Mutating a nanobody against a TY-Chap N-terminal domain-containing protein

The surface covered by this nanobody combined strands bearing charged side chains and tryptophans with loops carrying acidic and hydrophobic residues. It belonged to a TY-Chap N-terminal domain-containing protein from Intrasporangiaceae.

Target sequence: MTYAVELPARGPEDWAAWSASLAARIRSLGPEEDVLVSIPGVTRPHMLRQSRIFGLIPASMEDTSPWVRIRRDEEHAVAELIGSENFGGDYLLATEDEDRIDALGWRRPGNDPIEARIWSRWFPDDVPASAYLSLSDARAAADLVTRTLREVFVLTD

Starting nanobody: QLQLVETGGGLVKPGGSLRLSCVVSGFTVSLEPMAWVRQAPGKELEWVSSISQLAGSIYYEDSVKGRFTISTDNAKNTLYLQMSSLKPEDTAVYYCARVRPGPSGGYRIHWGQGTQVTVSS

Backbone model:
């Protein structure tokens, strides 16, 4: 089951409350469950150049909105963020935004040809400390997601 | 429980076409990286094609580009591989797979049972 969450283009009224709600949702995820957060009011053009979906069809432009997925994988929470066009992902990001995402702790995809072209981060990022997803790991995942959406993706005035 | 069930294999002459299907239960096909992988007799596993709808990416192995098309029907939770211009070297067991990155590198892969494709006169 996927729990869909749509964020307003300028973010929620209260980011701290939103983050706490997300942490609770992450902690409650069962096996094969996830949360998909999207910002449909924020869009950027995405060129379908290099796509093999239509063979030799000429490149075209589509609007893409940012998203973050948080899924449960046994004792881990796994955060996944729409990837940058600069490494083959679907979202147009300026270099300064990529640098911010890196600084927040997201991992770029490797060079494996079948790997999804997205940012990712595991919680914990190595061996789990326990046989269950801890509250502190769920909070850390929610904090990463909240800071990333607030600092990089929502519209500002 | 996770299930991936492949159908549509069979015997076909060179130049022919087949469509493989993989009906998925236990997860949503549109939210997961999915792949077709094949193994010819006595050979290693070979990645054929993959799709990640959430990441907006599709991959094809060079030897099948222009001949094979991966697709999904999200309403039926089904993955497809349309194969055309089939050659004897396409003879293999074809597996449907869900491919997730693992925590220490590598992949967590859930396999179907496979379906035999034989290209022969």
């Amino acid at each position: 089951m996927t729990y869909a969450v749509e964020l307003p283009a300028r973010g929620p009224e209260d980011w701290a409350a939103w983050s706490a709600s997300l942490a609770a949702r992450i902690r409650s995820l069962g096996p094969e469950e996830d949360v998909l957060v999207s910002i449909p009011g924020v869009t950027r053009p995405h060129m379908l150049r290099q796509s093999r979906i239509f063979g030799l069809i000429p490149a075209s432009m589509e609007d893409t909105s940012p998203w973050v997925r948080i899924r449960r994988d046994e004792e881990h929470a796994v955060a996944e963020l729409i990837g940058s066009e600069n490494f083959g992902g679907d979202y147009l990001l300026a270099t300064e935004d990529e640098d911010r995402i890196d600084a927040l702790g997201w991992r770029r995809p490797g060079n494996d040809p079948i790997e999804a072209r997205i940012w990712s981060r595991w919680f914990p990022d190595d061996v789990p400390a326990s046989a269950y997803l801890s509250l502190s790991d769920a909070r850390a995942a929610a904090d990463l997601v909240t800071r990333t959406l607030r600092e990089v993706f929502v519209l500002t005035d | 429980q996770l299930q991936l069930v492949e159908t549509g294999g069979g015997l076909v002459k060179p130049g022919g076409s087949l469509r493989l299907s993989c009906v998925v239960s236990g997860f949503t096909v549109s939210l997961e990286p999915m792949a077709w992988v094949r193994q010819a007799p006595g050979k290693e596993l070979e990645w054929v094609s993959s799709i990640s709808q959430l990441a907006g990416s599709i991959y094809y192995e060079d030897s099948v580009k222009g001949r094979f098309t991966i697709s999904t029907d999200n309403a039926k939770n089904t993955l497809y591989l349309q194969m055309s211009s089939l050659k004897p070297e396409d003879t293999a067991v074809y597996y449907c797979a869900r491919v997730r990155p693992g925590p220490s590198g590598g992949y967590r892969i859930h396999w179907g049972q496979g379906t035999q494709v034989t290209v022969s006169s």

Every structure and every shift in binding was computed, not measured. Each mutant was built on the incumbent, the best design up to that point, and compared with it.

1. Glu32Pro replaced a CDR1 glutamate that formed a salt bridge with target Arg69 but lay near the like charge of target Asp34. The result was a predicted loss. The mutant could not be placed reliably on the target, perhaps because the bridge had been worth more than the repulsion cost.

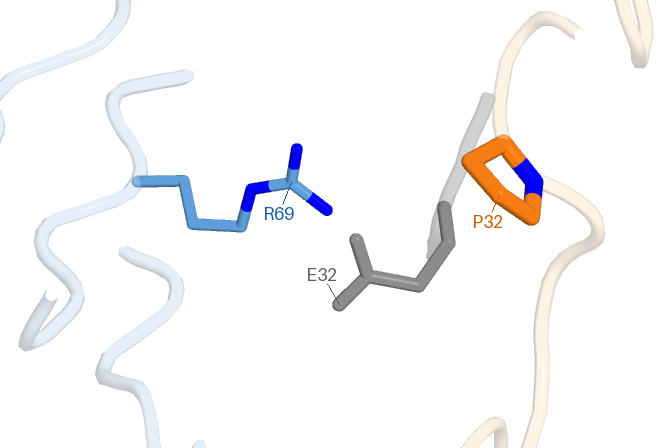
Binder Glu32Pro beside target Arg69, with the old side chain gray, the new one orange and the target blue. In every panel, a dashed line is a polar contact in that particular model; the text follows the consensus of the predictions, so the two can differ.

2. Glu32Val exchanged the same partner of target Arg69 for a small branched side chain. It scored below the incumbent, and its binding mode was also uncertain. Since valine lacks proline's backbone restrictions, the missing carboxylate was the likelier cause of both results.

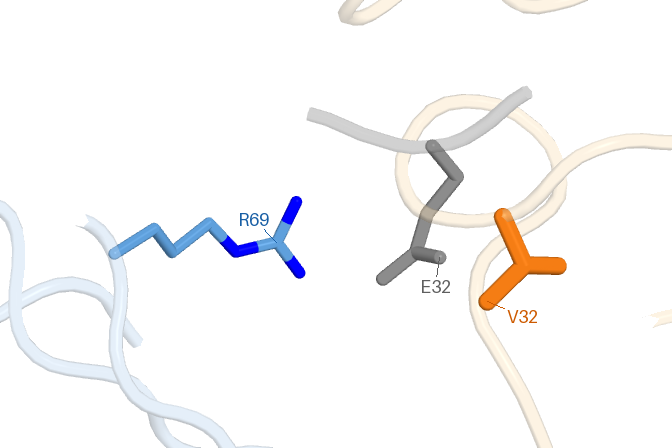
Binder Glu32Val with target Arg69.

3. Pro101Ser changed a CDR3 proline that only grazed target Arg71 and Trp122. This was predicted to boost binding, and the mutant became the incumbent. Serine merely brushed those residues and target Asp73, while binder Tyr107 stopped packing against target Asp112. The contacts did not explain the gain, though removing proline may have relaxed the loop.

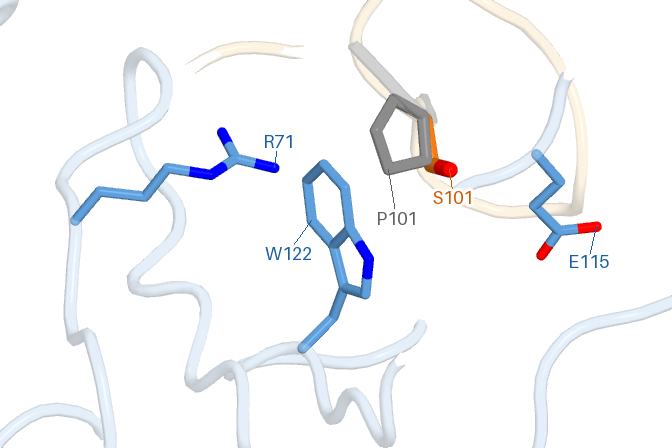
Binder Pro101Ser among target Arg71, Glu115 and Trp122.

4. Ser50Arg put a long, positive side chain in CDR2, where serine had rested against target Ile114. The predicted loss was large, and no dependable model of the complex emerged. Arginine was probably too bulky for a spot beside this hydrophobic residue.

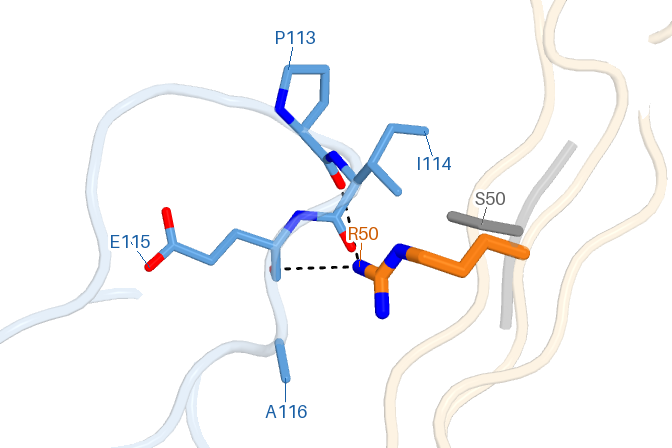
Binder Ser50Arg next to target Pro113, Ile114, Glu115 and Ala116.

5. Ala55His enlarged a CDR2 alanine that packed against target Ala116. The mutation was predicted to be damaging and left the nanobody's placement in doubt. An imidazole ring may not have fitted where a methyl group had met the target loop.

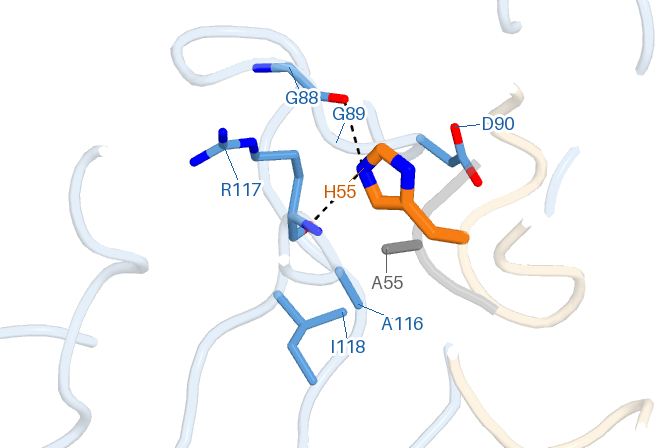
Binder Ala55His with nearby target residues, including Asp90, Ala116, Arg117 and Ile118.

6. Ser50Asp and Ser101Tyr came together, the first serine having leaned on target Ile114 and the second having skimmed target Arg71, Asp73 and Trp122. The pair scored below the incumbent. Asp50 kept the Ile114 contact, while Tyr101 packed against target Ile114 and Glu115 and hydrogen-bonded to the backbone from Ile114 to Ala116. Binder Arg108 lost its packing against target Asp73. Burying a charge beside isoleucine may have outweighed the new bonds, but neither mutation was tested alone.

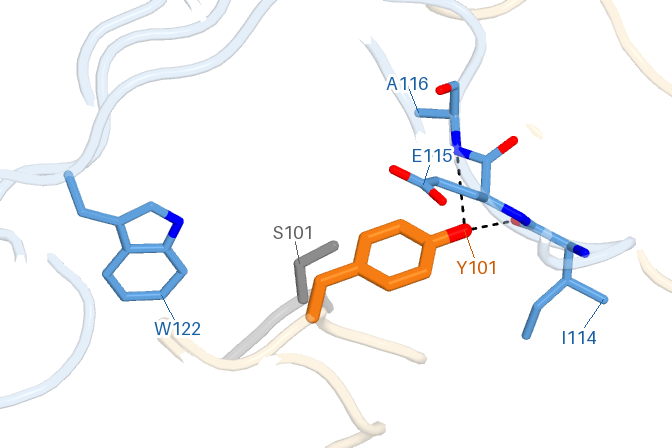
Binder Ser101Tyr with target Ile114, Glu115, Ala116 and Trp122.

7. Pro33Val in CDR1 and Gly102Leu in CDR3 replaced residues in faint contact with target Ala116 and Trp122, respectively. They brought a large predicted gain, and both were carried forward. Val33 lightly touched target Ile114 and Ala116, and Leu102 still only grazed Trp122. Binder Ser101 now packed against that tryptophan, while binder Arg108 gave up packing against target Asp73. The loops may have settled into a better fit, although the credit could not be divided between the mutations.

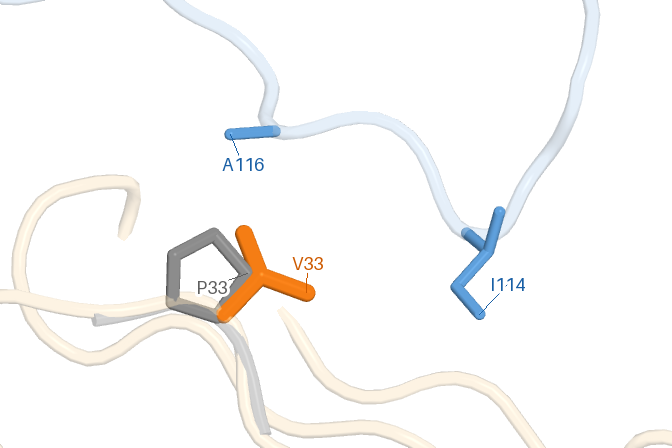
Binder Pro33Val near target Ile114 and Ala116.

8. Arg108Tyr removed a CDR3 arginine that formed salt bridges with target Asp73 and Glu74 and packed against the latter. The mutant scored far below the incumbent, with no trustworthy bound arrangement. A neutral ring presumably could not replace a positive charge at this acidic patch.

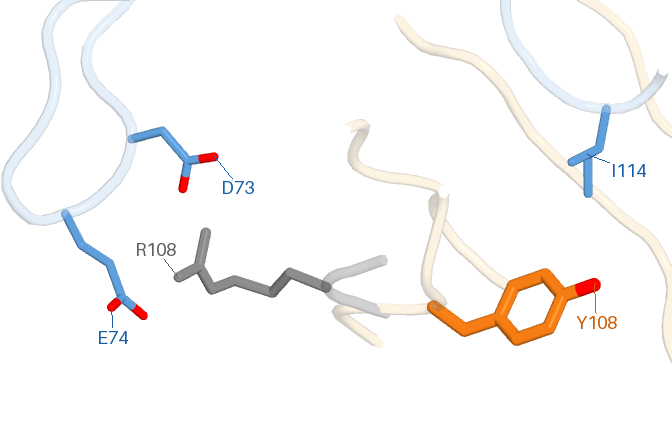
Binder Arg108Tyr, overlaid on the incumbent's pose, with target Asp73, Glu74 and Ile114.

9. Ser50Leu and Tyr107Asn altered residues that both lay against target Ile114, with the CDR3 tyrosine also hydrogen-bonding to target Asp112. Together they were predicted to diminish binding sharply. Leu50 still packed against Ile114, but Asn107 hardly reached it and made no bond to Asp112. Binder Ser101 also lost its packing against target Trp122. The missing aromatic ring, the added bulk at position 50, or both could have been responsible.

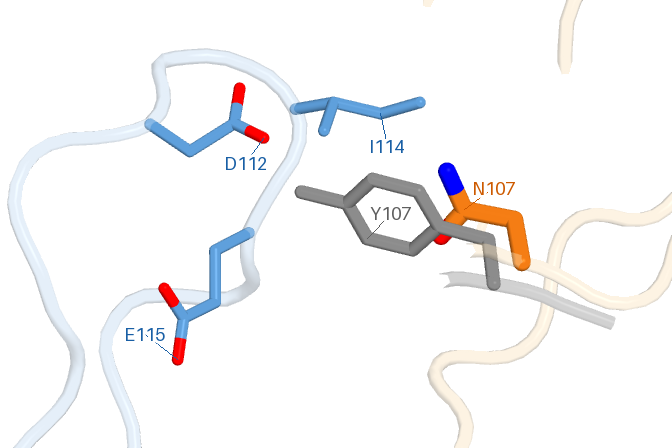
Binder Tyr107Asn with target Asp112, Ile114 and Glu115.

10. Ser30Gly trimmed a CDR1 serine that had no consistent contact with the target. The mutation was predicted to be advantageous and joined the incumbent. Glycine made no lasting contact either, so the interface offered no explanation. Extra backbone freedom may have helped the neighboring binder residues Leu31 and Glu32 meet the target.

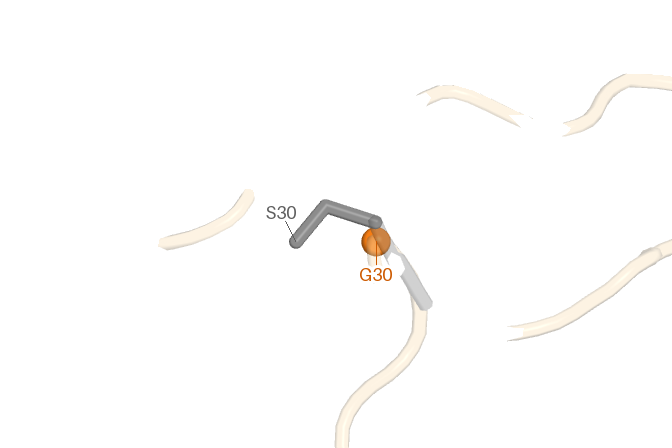
Binder Ser30Gly, with no target residue near enough to draw.

11. Tyr59Val shortened a CDR2 side chain that rested on target Pro113. A predicted loss followed. Valine scarcely reached the proline, although binder Trp47 now packed against it, binder Val99 met target Ile114, and the backbone of binder Gly56 hydrogen-bonded to target Asp90. Aromatic rings stack well on proline, and these additions apparently did not compensate.

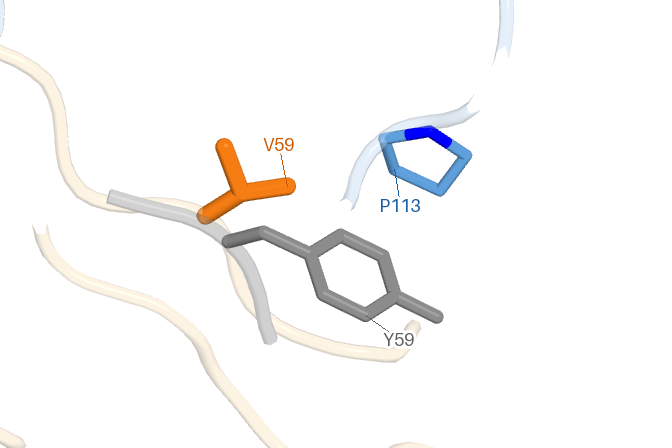
Binder Tyr59Val beside target Pro113.

12. Ala35Ile enlarged a CDR1 residue that had no regular partner on the target. It was predicted to be tolerated, scoring about level with the incumbent, and was not kept. Ile35 and binder Val33 now packed against target Ile114. Binder Trp47 met target Pro113, whose backbone accepted a hydrogen bond from binder Ser50. The cost of accommodating isoleucine may have offset these extra contacts.

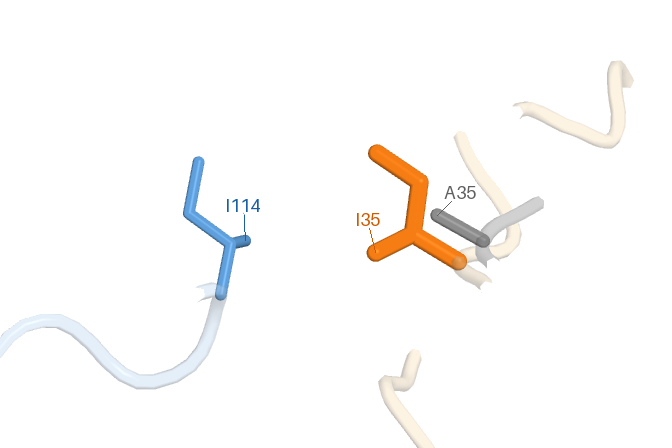
Binder Ala35Ile beside target Ile114.

13. Arg100Tyr and Arg108Ser took positive charge out of CDR3. Arg100 had formed a salt bridge with target Glu32 and packed against target Arg71, despite the like charges of that residue and target Arg69. Arg108 had paired with target Asp73 and Glu74. The predicted loss was large, and the bound position was unresolved. Lost charge pairing was the likely cause, but since replacing Arg108 alone had already been costly, the share due to Arg100 remained unknown.

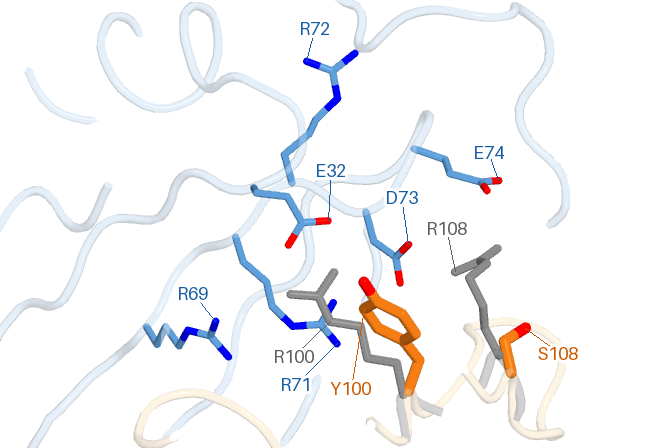
Binder Arg100Tyr and Arg108Ser, overlaid on the incumbent's pose, with target Glu32, Arg69, Arg71, Arg72, Asp73 and Glu74.

14. Ser50Val swapped the serine lying against target Ile114 for a slightly larger, nonpolar residue. It scored far below the incumbent. Valine kept the contact, so lost packing was no explanation. Arginine, aspartate and leucine here had also accompanied predicted losses, suggesting that serine's small size, and perhaps its hydroxyl, mattered.

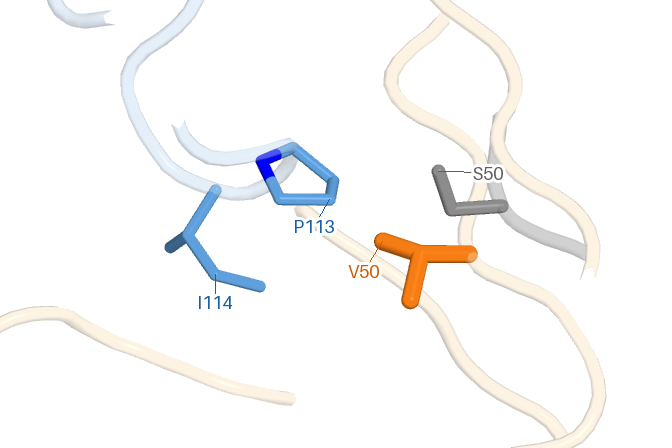
Binder Ser50Val with target Pro113 and Ile114.

15. Ser101Ile replaced the CDR3 serine that sat against target Trp122. It was predicted to diminish binding. Isoleucine packed against target Glu115 instead, and binder Pro103 lost its backbone hydrogen bond to target Arg107. New hydrogen bonds joined the backbone of binder Gly56 to target Arg49, and binder Ser57 to the backbone of target Arg117. Like tyrosine earlier, the larger residue turned toward Glu115, possibly unsettling CDR3.

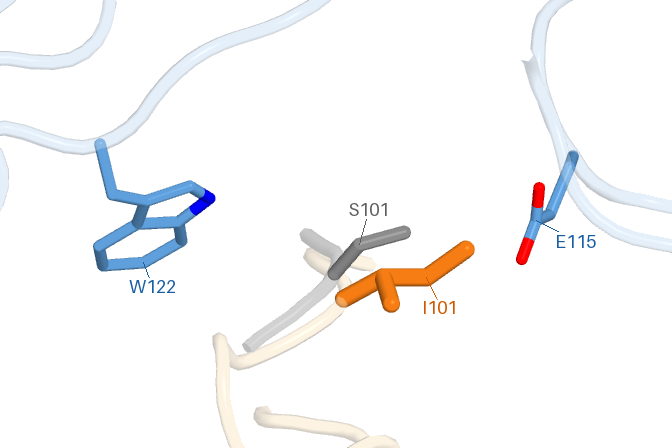
Binder Ser101Ile with target Glu115 and Trp122.

The best design overall was mutant 10, which carried Ser30Gly, Pro33Val, Pro101Ser and Gly102Leu and scored far above the starting nanobody in predicted binding.

Final sequence: QLQLVETGGGLVKPGGSLRLSCVVSGFTVGLEVMAWVRQAPGKELEWVSSISQLAGSIYYEDSVKGRFTISTDNAKNTLYLQMSSLKPEDTAVYYCARVRSLPSGGYRIHWGQGTQVTVSS

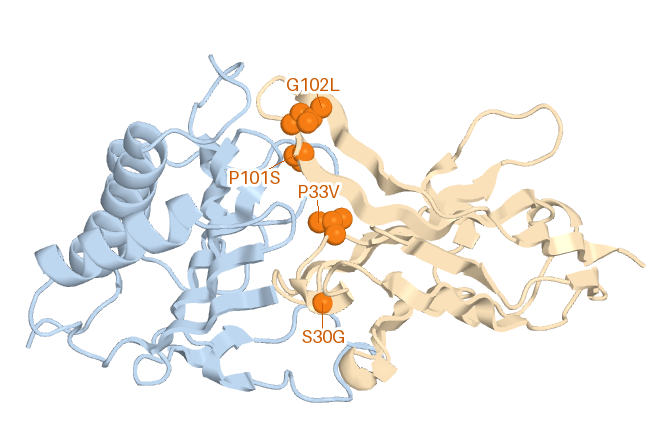
The whole final complex, with the target pale blue, the binder pale orange and the side chains that differ from the start as orange spheres.

The predictions favored a binder that matched this target's charges, with glutamate at binder position 32 facing target Arg69 and arginine at 108 facing target Asp73 and Glu74. Binder Arg98 and Arg100 paired with target Glu32, though neither was tested alone. Around target Pro113 and Ile114, the preferred binder residues were a small serine at 50, an aromatic tyrosine at 59 and, less certainly, another tyrosine at 107. Target Trp122 was covered by binder Ser101 and Pro103.

The predicted gains came from binder positions that initially had little or no contact: glycine at 30, serine at 101, and valine at 33 together with leucine at 102. The models disfavored removing the charges at 32 or 108, shortening the tyrosine at 59, and adding bulk at 50, 55 or 101, even where new contacts appeared.